Client: The target is a bacterial secondary thiamine-phosphate synthase enzyme, with this sequence: MKVFTTAIRIKSSAKTAEVNITNQVEAVILESNVYEGMALVFTGHTTASIHLSNADRDLEEDFHNLLKEIVPNKPDFRHNKGDYGRNADAHLKSVLVGNSVTVPVTKGRLALGQWQAIYFSEFDGPRSRLISIKVFGAAEPGTNP

The starting minibinder is: RYTAEEYREFIREFIRKNYSPDEEIKLGDSARERDGLLFFLARVGDESFFFIFNKNGEIVDYDVFEQEREQ

The two are predicted to dock like this:
Amino acid sequence: MKVFTTAIRIKSSAKTAEVNITNQVEAVILESNVYEGMALVFTGHTTASIHLSNADRDLEEDFHNLLKEIVPNKPDFRHNKGDYGRNADAHLKSVLVGNSVTVPVTKGRLALGQWQAIYFSEFDGPRSRLISIKVFGAAEPGTNP
Amino acid sequence: RYTAEEYREFIREFIRKNYSPDEEIKLGDSARERDGLLFFLARVGDESFFFIFNKNGEIVDYDVFEQEREQ
Repeated sequence: MKVFTTAIRIKSSAKTAEVNITNQVEAVILESNVYEGMALVFTGHTTASIHLSNADRDLEEDFHNLLKEIVPNKPDFRHNKGDYGRNADAHLKSVLVGNSVTVPVTKGRLALGQWQAIYFSEFDGPRSRLISIKVFGAAEPGTNP
Repeated sequence: RYTAEEYREFIREFIRKNYSPDEEIKLGDSARERDGLLFFLARVGDESFFFIFNKNGEIVDYDVFEQEREQ
């Protein structure tokens, strides 16, 4: 079994953004030469998230508006006091959505459902963000006579 | 209709034309064919290129992204 590790960098240009990273993860899988296994996609940033969703711009906006309704920017969040940045809402959105996904790799490709894409969500941009990717599994079996 | 080497040459020409890179264009050894599409990798410095072609040699999609390797 092999393990392939890398990171990709996403530069956000606004406070919030939804970025479809499916192709970038597919590229990493191709580079890894893993044929059967899984891919872990993870961010260590506490004001960003990783999730699976339908690749649809209207749904991206609906998701943004839903998170804004659930976690409004409240000045009196305890995290916003003292020497911290005033970004408690971004941290809480990250907690609610999560920081990673694991997707099967089948025949050298992401085994996503017909409507699924992998998303990175920025909640406290503009920032340069790292996404860690680990691909685990076996290479395609060799040919034997 | 095209060999893997011909696709790699298409990629090299595309990158030179559209990005005019100062660094060497490195074509990946990994290539894959699935569902009538062909998948190729290239790299210029810290930037990775992912190409999807159809069998007619046309780029269906591509992405360029910054990838952090050994530092």

Consultant: Every structure and every effect on binding here comes from computation, not measurement.

Client: The first step changes binder Ser20 to Gly, at a loop position with no steady target contact. Which direction does the predicted affinity move?

Consultant: Sharply downward, so the starting design stays the reference. The variant has no reliable placement on the target. Contacts don't explain this, though glycine's flexibility may unsettle the binder's own fold.

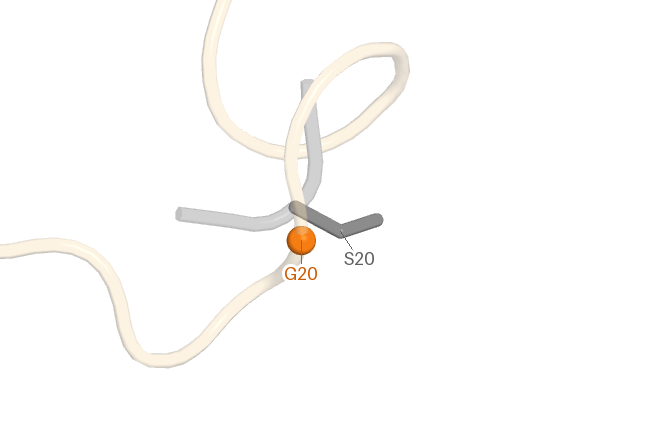
Ser20 to Gly, with no target residue near enough to draw; close-ups show the old side chain in gray, the new in orange and target residues in blue. Here and below, any dashes link polar atoms that lie close in one sampled model; the discussion ignores those that don't recur across predictions.

Client: Binder Phe50, in the third strand, rests against the target's Asn23, Glu26 and Ala27. Is the Phe50 to Glu variant predicted to bind worse than the reference?

Consultant: Yes, far worse, and no convincing complex emerges. The ring covers part of a target helix. Glutamate probably loses that cover while bringing a negative charge close to the target's Glu26.

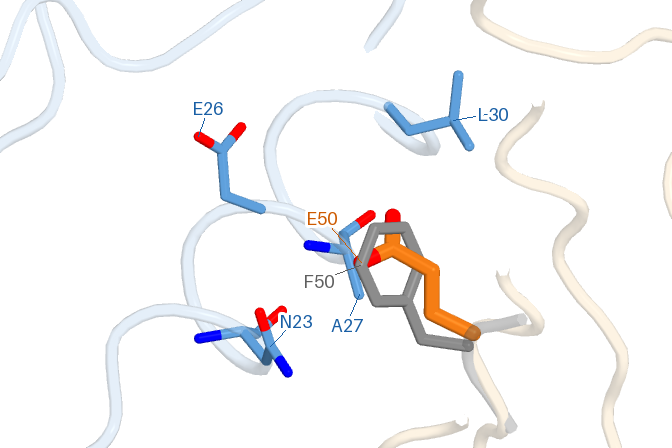
Phe50 to Glu, laid onto the reference pose, with target Asn23, Glu26, Ala27 and Leu30.

Client: Binder Glu66, in the fourth strand, pairs backbones with target Arg9, lies against it, and forms salt bridges with target Arg9 and Lys11. What happens to modelled binding with Glu66 to Pro?

Consultant: It gets much weaker, and the binder's position becomes uncertain. Proline has no backbone NH to donate and fits poorly within a sheet, so it likely disrupts the strand pairing as well as removing the charge.

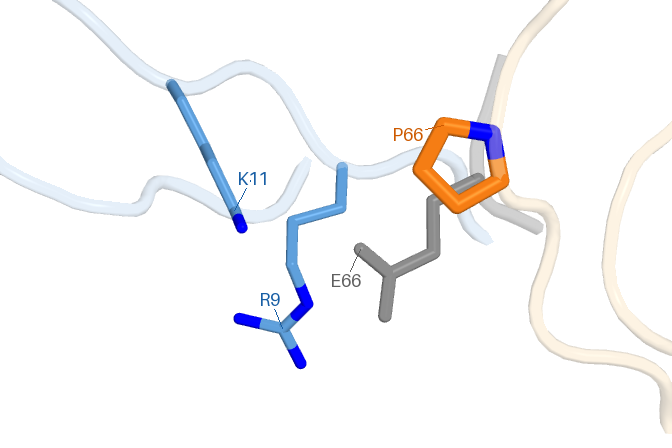
Glu66 to Pro, with target Arg9 and Lys11.

Client: Binder Asp63, also in the fourth strand, hydrogen-bonds to target Asn23. Could Asp63 to Tyr give a tighter predicted hold?

Consultant: No, a far looser one, with no dependable docking. A large aromatic ring may simply not fit where a short polar side chain meets the target helix.

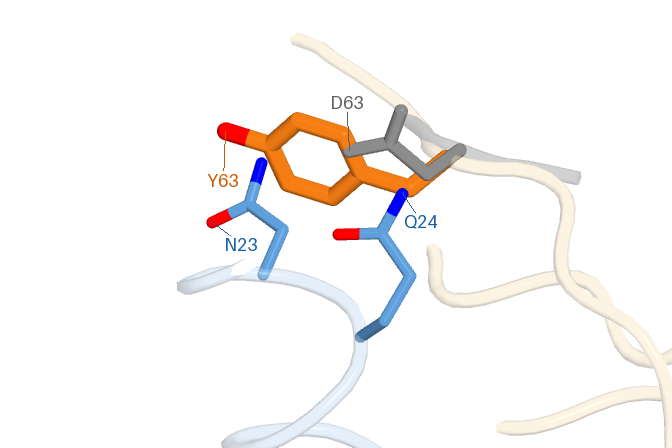
Asp63 to Tyr, superimposed on the reference pose, with target Asn23 and Gln24.

Client: Binder Phe65 sits against the target's Ile8, Gln24 and Ala27. Which way does the computed affinity move with Phe65 to Tyr?

Consultant: Downward. Tyrosine touches the same residues, while binder Gln67 loses its packing against target Thr6. This spot between the target's strand and helix is largely nonpolar, so the added hydroxyl may be shielded from water without finding a partner.

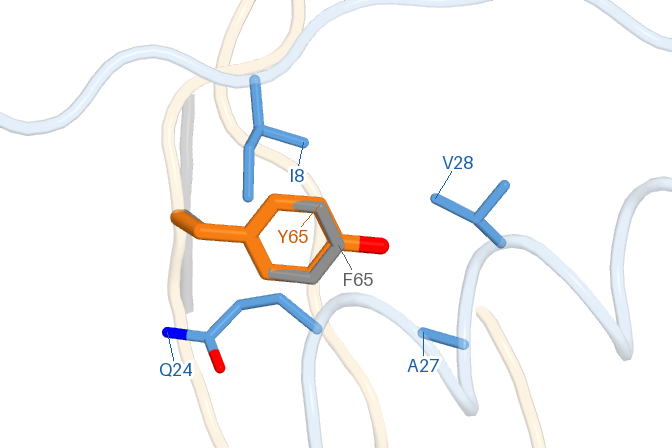
Phe65 to Tyr, with target Ile8, Gln24, Ala27 and Val28.

Client: Back to binder Phe50, over target Asn23, Glu26 and Ala27. Is Phe50 to Thr expected to bind worse than the reference?

Consultant: Yes, much worse, with no trustworthy binding arrangement. Threonine suits a strand and is uncharged, so the likely problem is size: it is too short to cover the helix as a ring does.

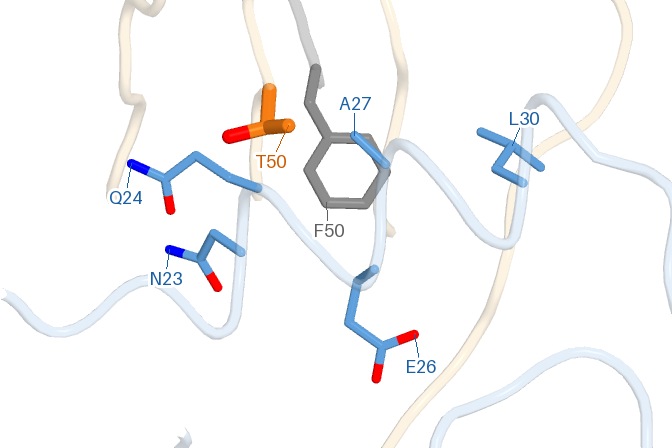
Phe50 to Thr, with target Asn23, Gln24, Glu26, Ala27 and Leu30.

Client: Binder Glu68 hydrogen-bonds through its backbone to target Thr6 and Ala7, forms a salt bridge with target Arg9 and touches target Leu130. What happens to predicted binding with Glu68 to Val?

Consultant: It improves, and this variant becomes the reference. Valine keeps the backbone bonds and leans against target Arg9, giving up the salt bridge and the Leu130 contact. Binder Arg34 gains a hydrogen bond to the backbone of target Thr106, while binder Glu66 loses its bridge to target Lys11 and binder Gln67 its packing on target Thr6. Valine favors strands, so it may steady the pairing enough to outweigh those losses.

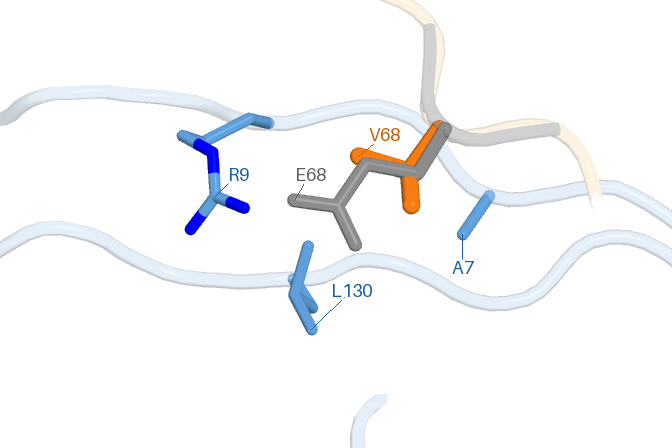
Glu68 to Val, with target Ala7, Arg9 and Leu130.

Client: Binder Ser30, in a loop, touches target Leu30 and hydrogen-bonds to its backbone. Could Ser30 to Ala tighten the modelled hold?

Consultant: No, the hold stays similar, and the reference keeps serine. Alanine still touches target Leu30 but makes no hydrogen bond, and binder Arg34 slips off target Arg109. The serine's bond seems to contribute little, perhaps because water can replace it.

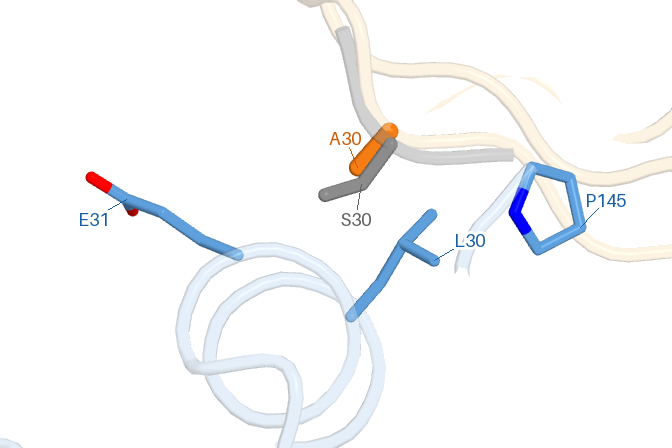
Ser30 to Ala, with target Leu30, Glu31 and Pro145.

Client: In this reference, binder Phe50 touches target Leu30 as well as Asn23, Glu26 and Ala27. Which direction does the predicted affinity take with Phe50 to Met?

Consultant: Downward. Methionine keeps the other contacts but misses target Leu30. Binder Ser30 also leaves that leucine, and binder Arg32 loses its bond to the backbone of target Gly108, although binder Arg34 picks up target Tyr35 and Lys107. A flexible chain probably supports the helix less well than a flat ring.

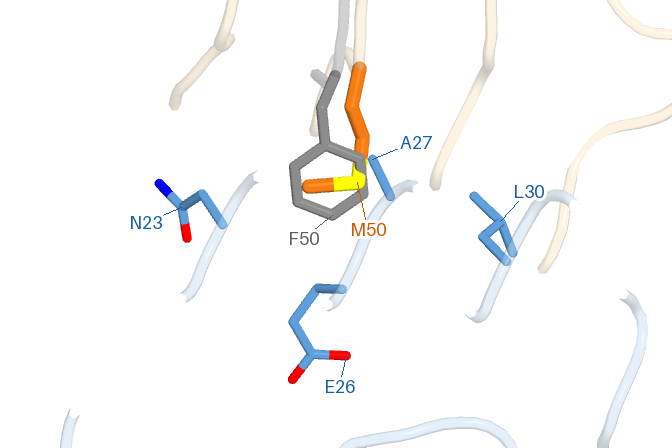
Phe50 to Met, with target Asn23, Glu26, Ala27 and Leu30.

Client: Starting again from binder Phe50 and those helix contacts, is Phe50 to Tyr predicted to bind worse than the reference?

Consultant: Yes, worse. Tyrosine touches and hydrogen-bonds to target Asn23 but gives up Glu26, Ala27 and Leu30. Binder Phe39 shifts from target Arg109 onto Glu26 and Ala27, and binder Ser30 loses target Leu30. In these surroundings, the hydroxyl's bond seems to come at the expense of the ring's broad contact.

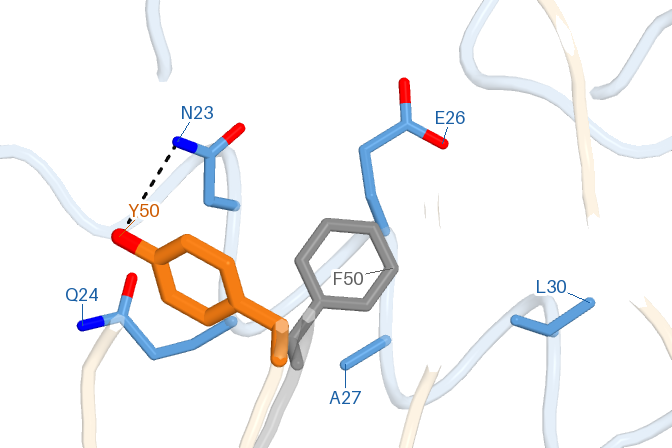
Phe50 to Tyr, with target Asn23, Gln24, Glu26, Ala27 and Leu30.

Client: Binder Phe53, in the third strand, has no lasting contact with the target. What happens to computed binding with Phe53 to Leu?

Consultant: It gets weaker. Leucine makes no steady contact either, but binder Ser30 and Arg34 lose their bonds to the backbone of target Leu30 and Thr106, respectively. The effect looks indirect: the ring may help hold the binder's sheet in shape.

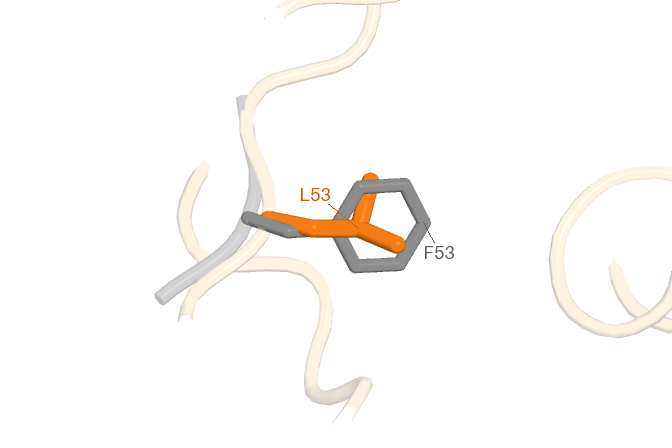
Phe53 to Leu, with no target residue close enough to appear.

Client: Binder Asp63 now lies against target Asn23 as well as hydrogen-bonding to it. Could Asp63 to Thr give a tighter predicted hold?

Consultant: Yes, a tighter hold, so the reference now carries both Val68 and Thr63. Threonine keeps both interactions with target Asn23 and adds contact with Gln24, though binder Ser30 loses its bond to target Leu30. It probably suits the site by being small, able to hydrogen-bond and more comfortable in a strand than aspartate.

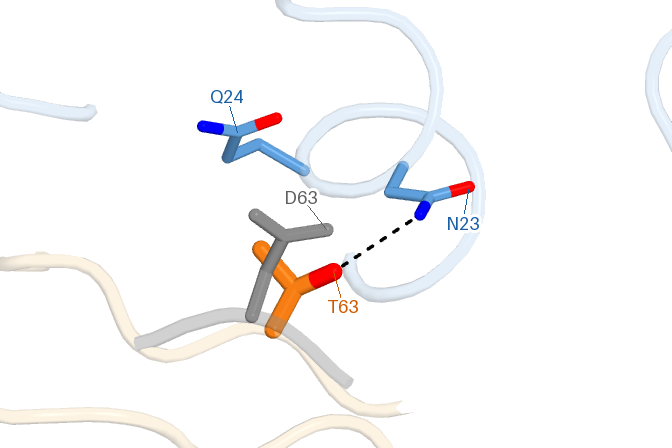
Asp63 to Thr, with target Asn23 and Gln24.

Client: Binder Leu41, in the second strand, contacts the target's Ala27, Leu30 and Glu31. Which way does the expected affinity move with Leu41 to Ala?

Consultant: It stays about where it is, and the reference keeps leucine. Alanine reaches only target Leu30, while binder Ser30 trades its contact with that residue for a hydrogen bond to target Asn33. Leucine's full bulk appears dispensable.

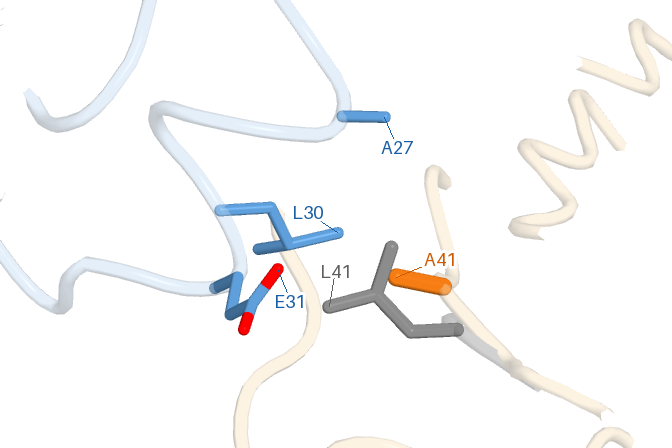
Leu41 to Ala, with target Ala27, Leu30 and Glu31.

Client: Binder Phe50 still covers target Asn23, Glu26, Ala27 and Leu30. With Thr63 in place, is Phe50 to Tyr predicted to bind worse than the reference?

Consultant: No, it is better, and Tyr50 joins the reference. This time the ring keeps all those contacts, without bonding to target Asn23, and binder Ser30 regains its bond to target Leu30. The two Tyr50 variants differ only at binder position 63, which also meets target Asn23. Threonine there may let the tyrosine lie along the helix, though the contacts don't fully explain its advantage over phenylalanine.

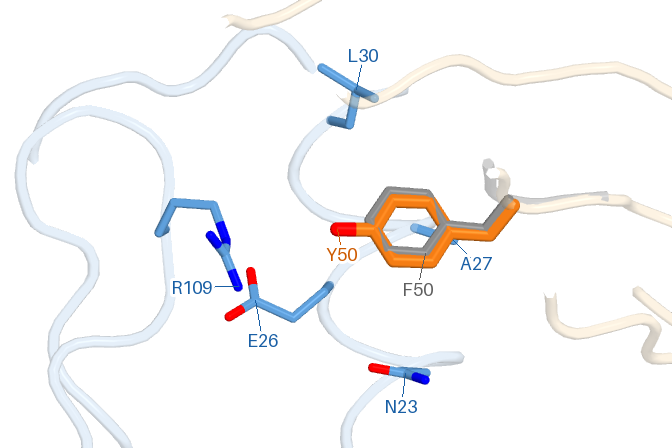
Phe50 to Tyr, with target Asn23, Glu26, Ala27, Leu30 and Arg109.

Client: Binder Gln67, in the fourth strand, hydrogen-bonds to target Thr6 and Glu31. What happens to modelled binding if we go with Gln67 to Val?

Consultant: It gets weaker. Valine only grazes target Thr6, Ala7 and Ile8. Glutamine's long polar side chain links the target's strand and helix, and valine's preference for strands apparently cannot make up for losing that link.

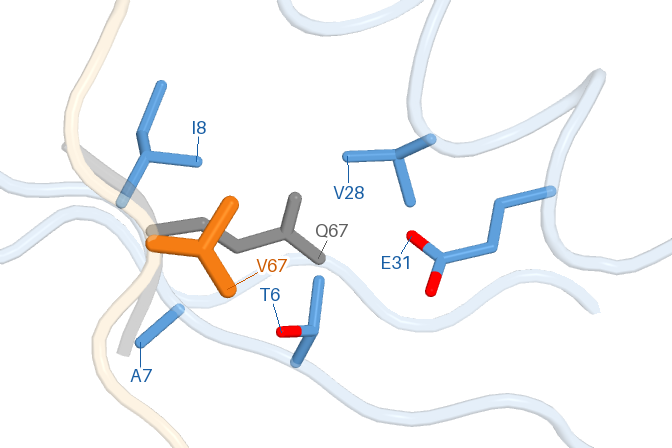
Gln67 to Val, with target Thr6, Ala7, Ile8, Val28 and Glu31.

Client: Binder Ser48, in the third strand, makes no regular target contact. Could Ser48 to Leu tighten the computed hold?

Consultant: No, the hold stays similar, and the change is not kept. Leucine just brushes target Ala27 and Glu31. Binder Arg43 takes over the salt bridge to target Glu31 from binder Arg69, and binder Val68 gains contact with target Ala7. The leucine probably buries too little surface to matter.

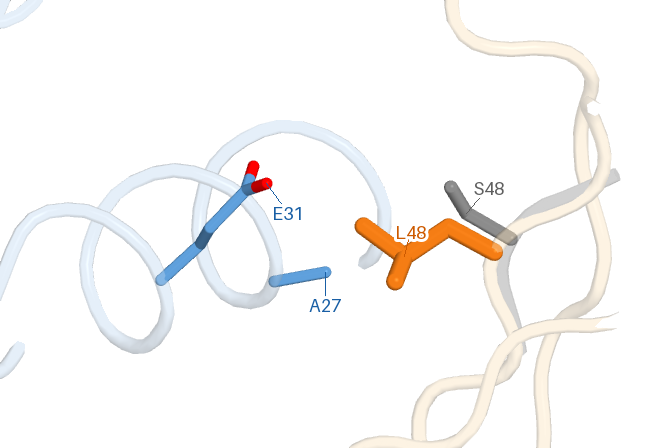
Ser48 to Leu, with target Ala27 and Glu31.

Client: Binder Glu70, in the tail, has no steady target partner. Which direction does the predicted affinity move with Glu70 to Ser?

Consultant: It stays roughly put, as does the reference. Serine finds no steady partner either, so this position likely faces mostly water.

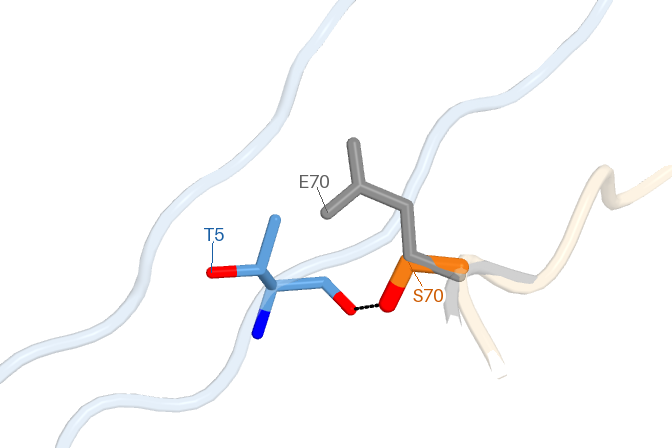
Glu70 to Ser, with target Thr5.

Client: Binder Ser30 is again touching target Leu30 and bonding to its backbone. Is Ser30 to Ala expected to bind worse than the present reference?

Consultant: No, it is about equivalent, and serine stays. Alanine keeps the contact without the bond. The same result in a second background suggests that the hydroxyl is optional.

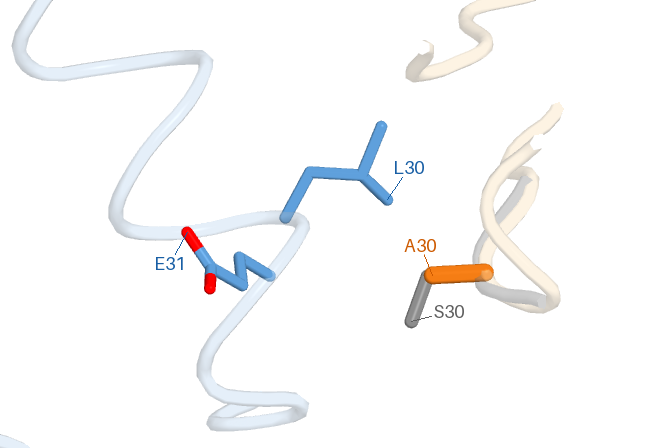
Ser30 to Ala, with target Leu30 and Glu31.

Client: Binder Leu41 still meets target Ala27, Leu30 and Glu31. What happens to predicted binding with Leu41 to Glu?

Consultant: It gets far weaker, and no credible complex forms in the prediction. Since alanine is tolerated here, lost bulk is an unlikely cause. More probably, the negative charge sits badly against the target's nonpolar Ala27 and Leu30 and repels its Glu31.

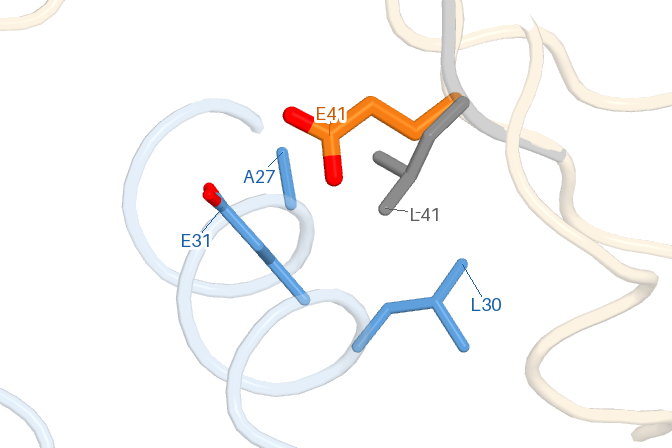
Leu41 to Glu, overlaid on the reference pose, with target Ala27, Leu30 and Glu31.

Client: Which design comes out best overall?

Consultant: The one carrying Glu68 to Val, Asp63 to Thr and Phe50 to Tyr. It is predicted to bind far better than the start, with a confidently modelled interface. Its sequence is: RYTAEEYREFIREFIRKNYSPDEEIKLGDSARERDGLLFFLARVGDESFYFIFNKNGEIVDYTVFEQVREQ

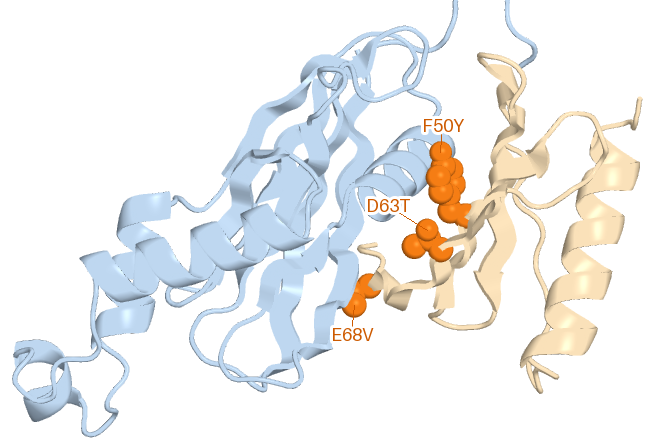
The whole final complex, with the target pale blue, the binder pale orange and the side chains that differ from the start as orange spheres.

Client: What does this target want from a binder?

Consultant: The predictions favor a sheet whose edge pairs with the target's strand at Ala7 and Arg9, and whose face covers the target's helix from Asn23 to Glu31. On that edge, they favor an intact backbone at binder position 66, strand-friendly valine at 68, and glutamine at 67 to reach target Thr6 and Glu31.

Against the helix, they favor phenylalanine at binder position 65, small polar threonine at 63 and an aromatic ring at 50, where tyrosine beats phenylalanine only with Thr63 present. Binder position 41 suits a nonpolar side chain, large or small, while 30, 48 and 70 tolerate the changes tried.

They disfavor negative charge at binder positions 41 and 50, a small or flexible side chain at 50, bulk at 63, a hydroxyl on the ring at 65 and proline at 66. They also favor keeping binder Ser20 and Phe53, which seem to matter without steadily touching the target.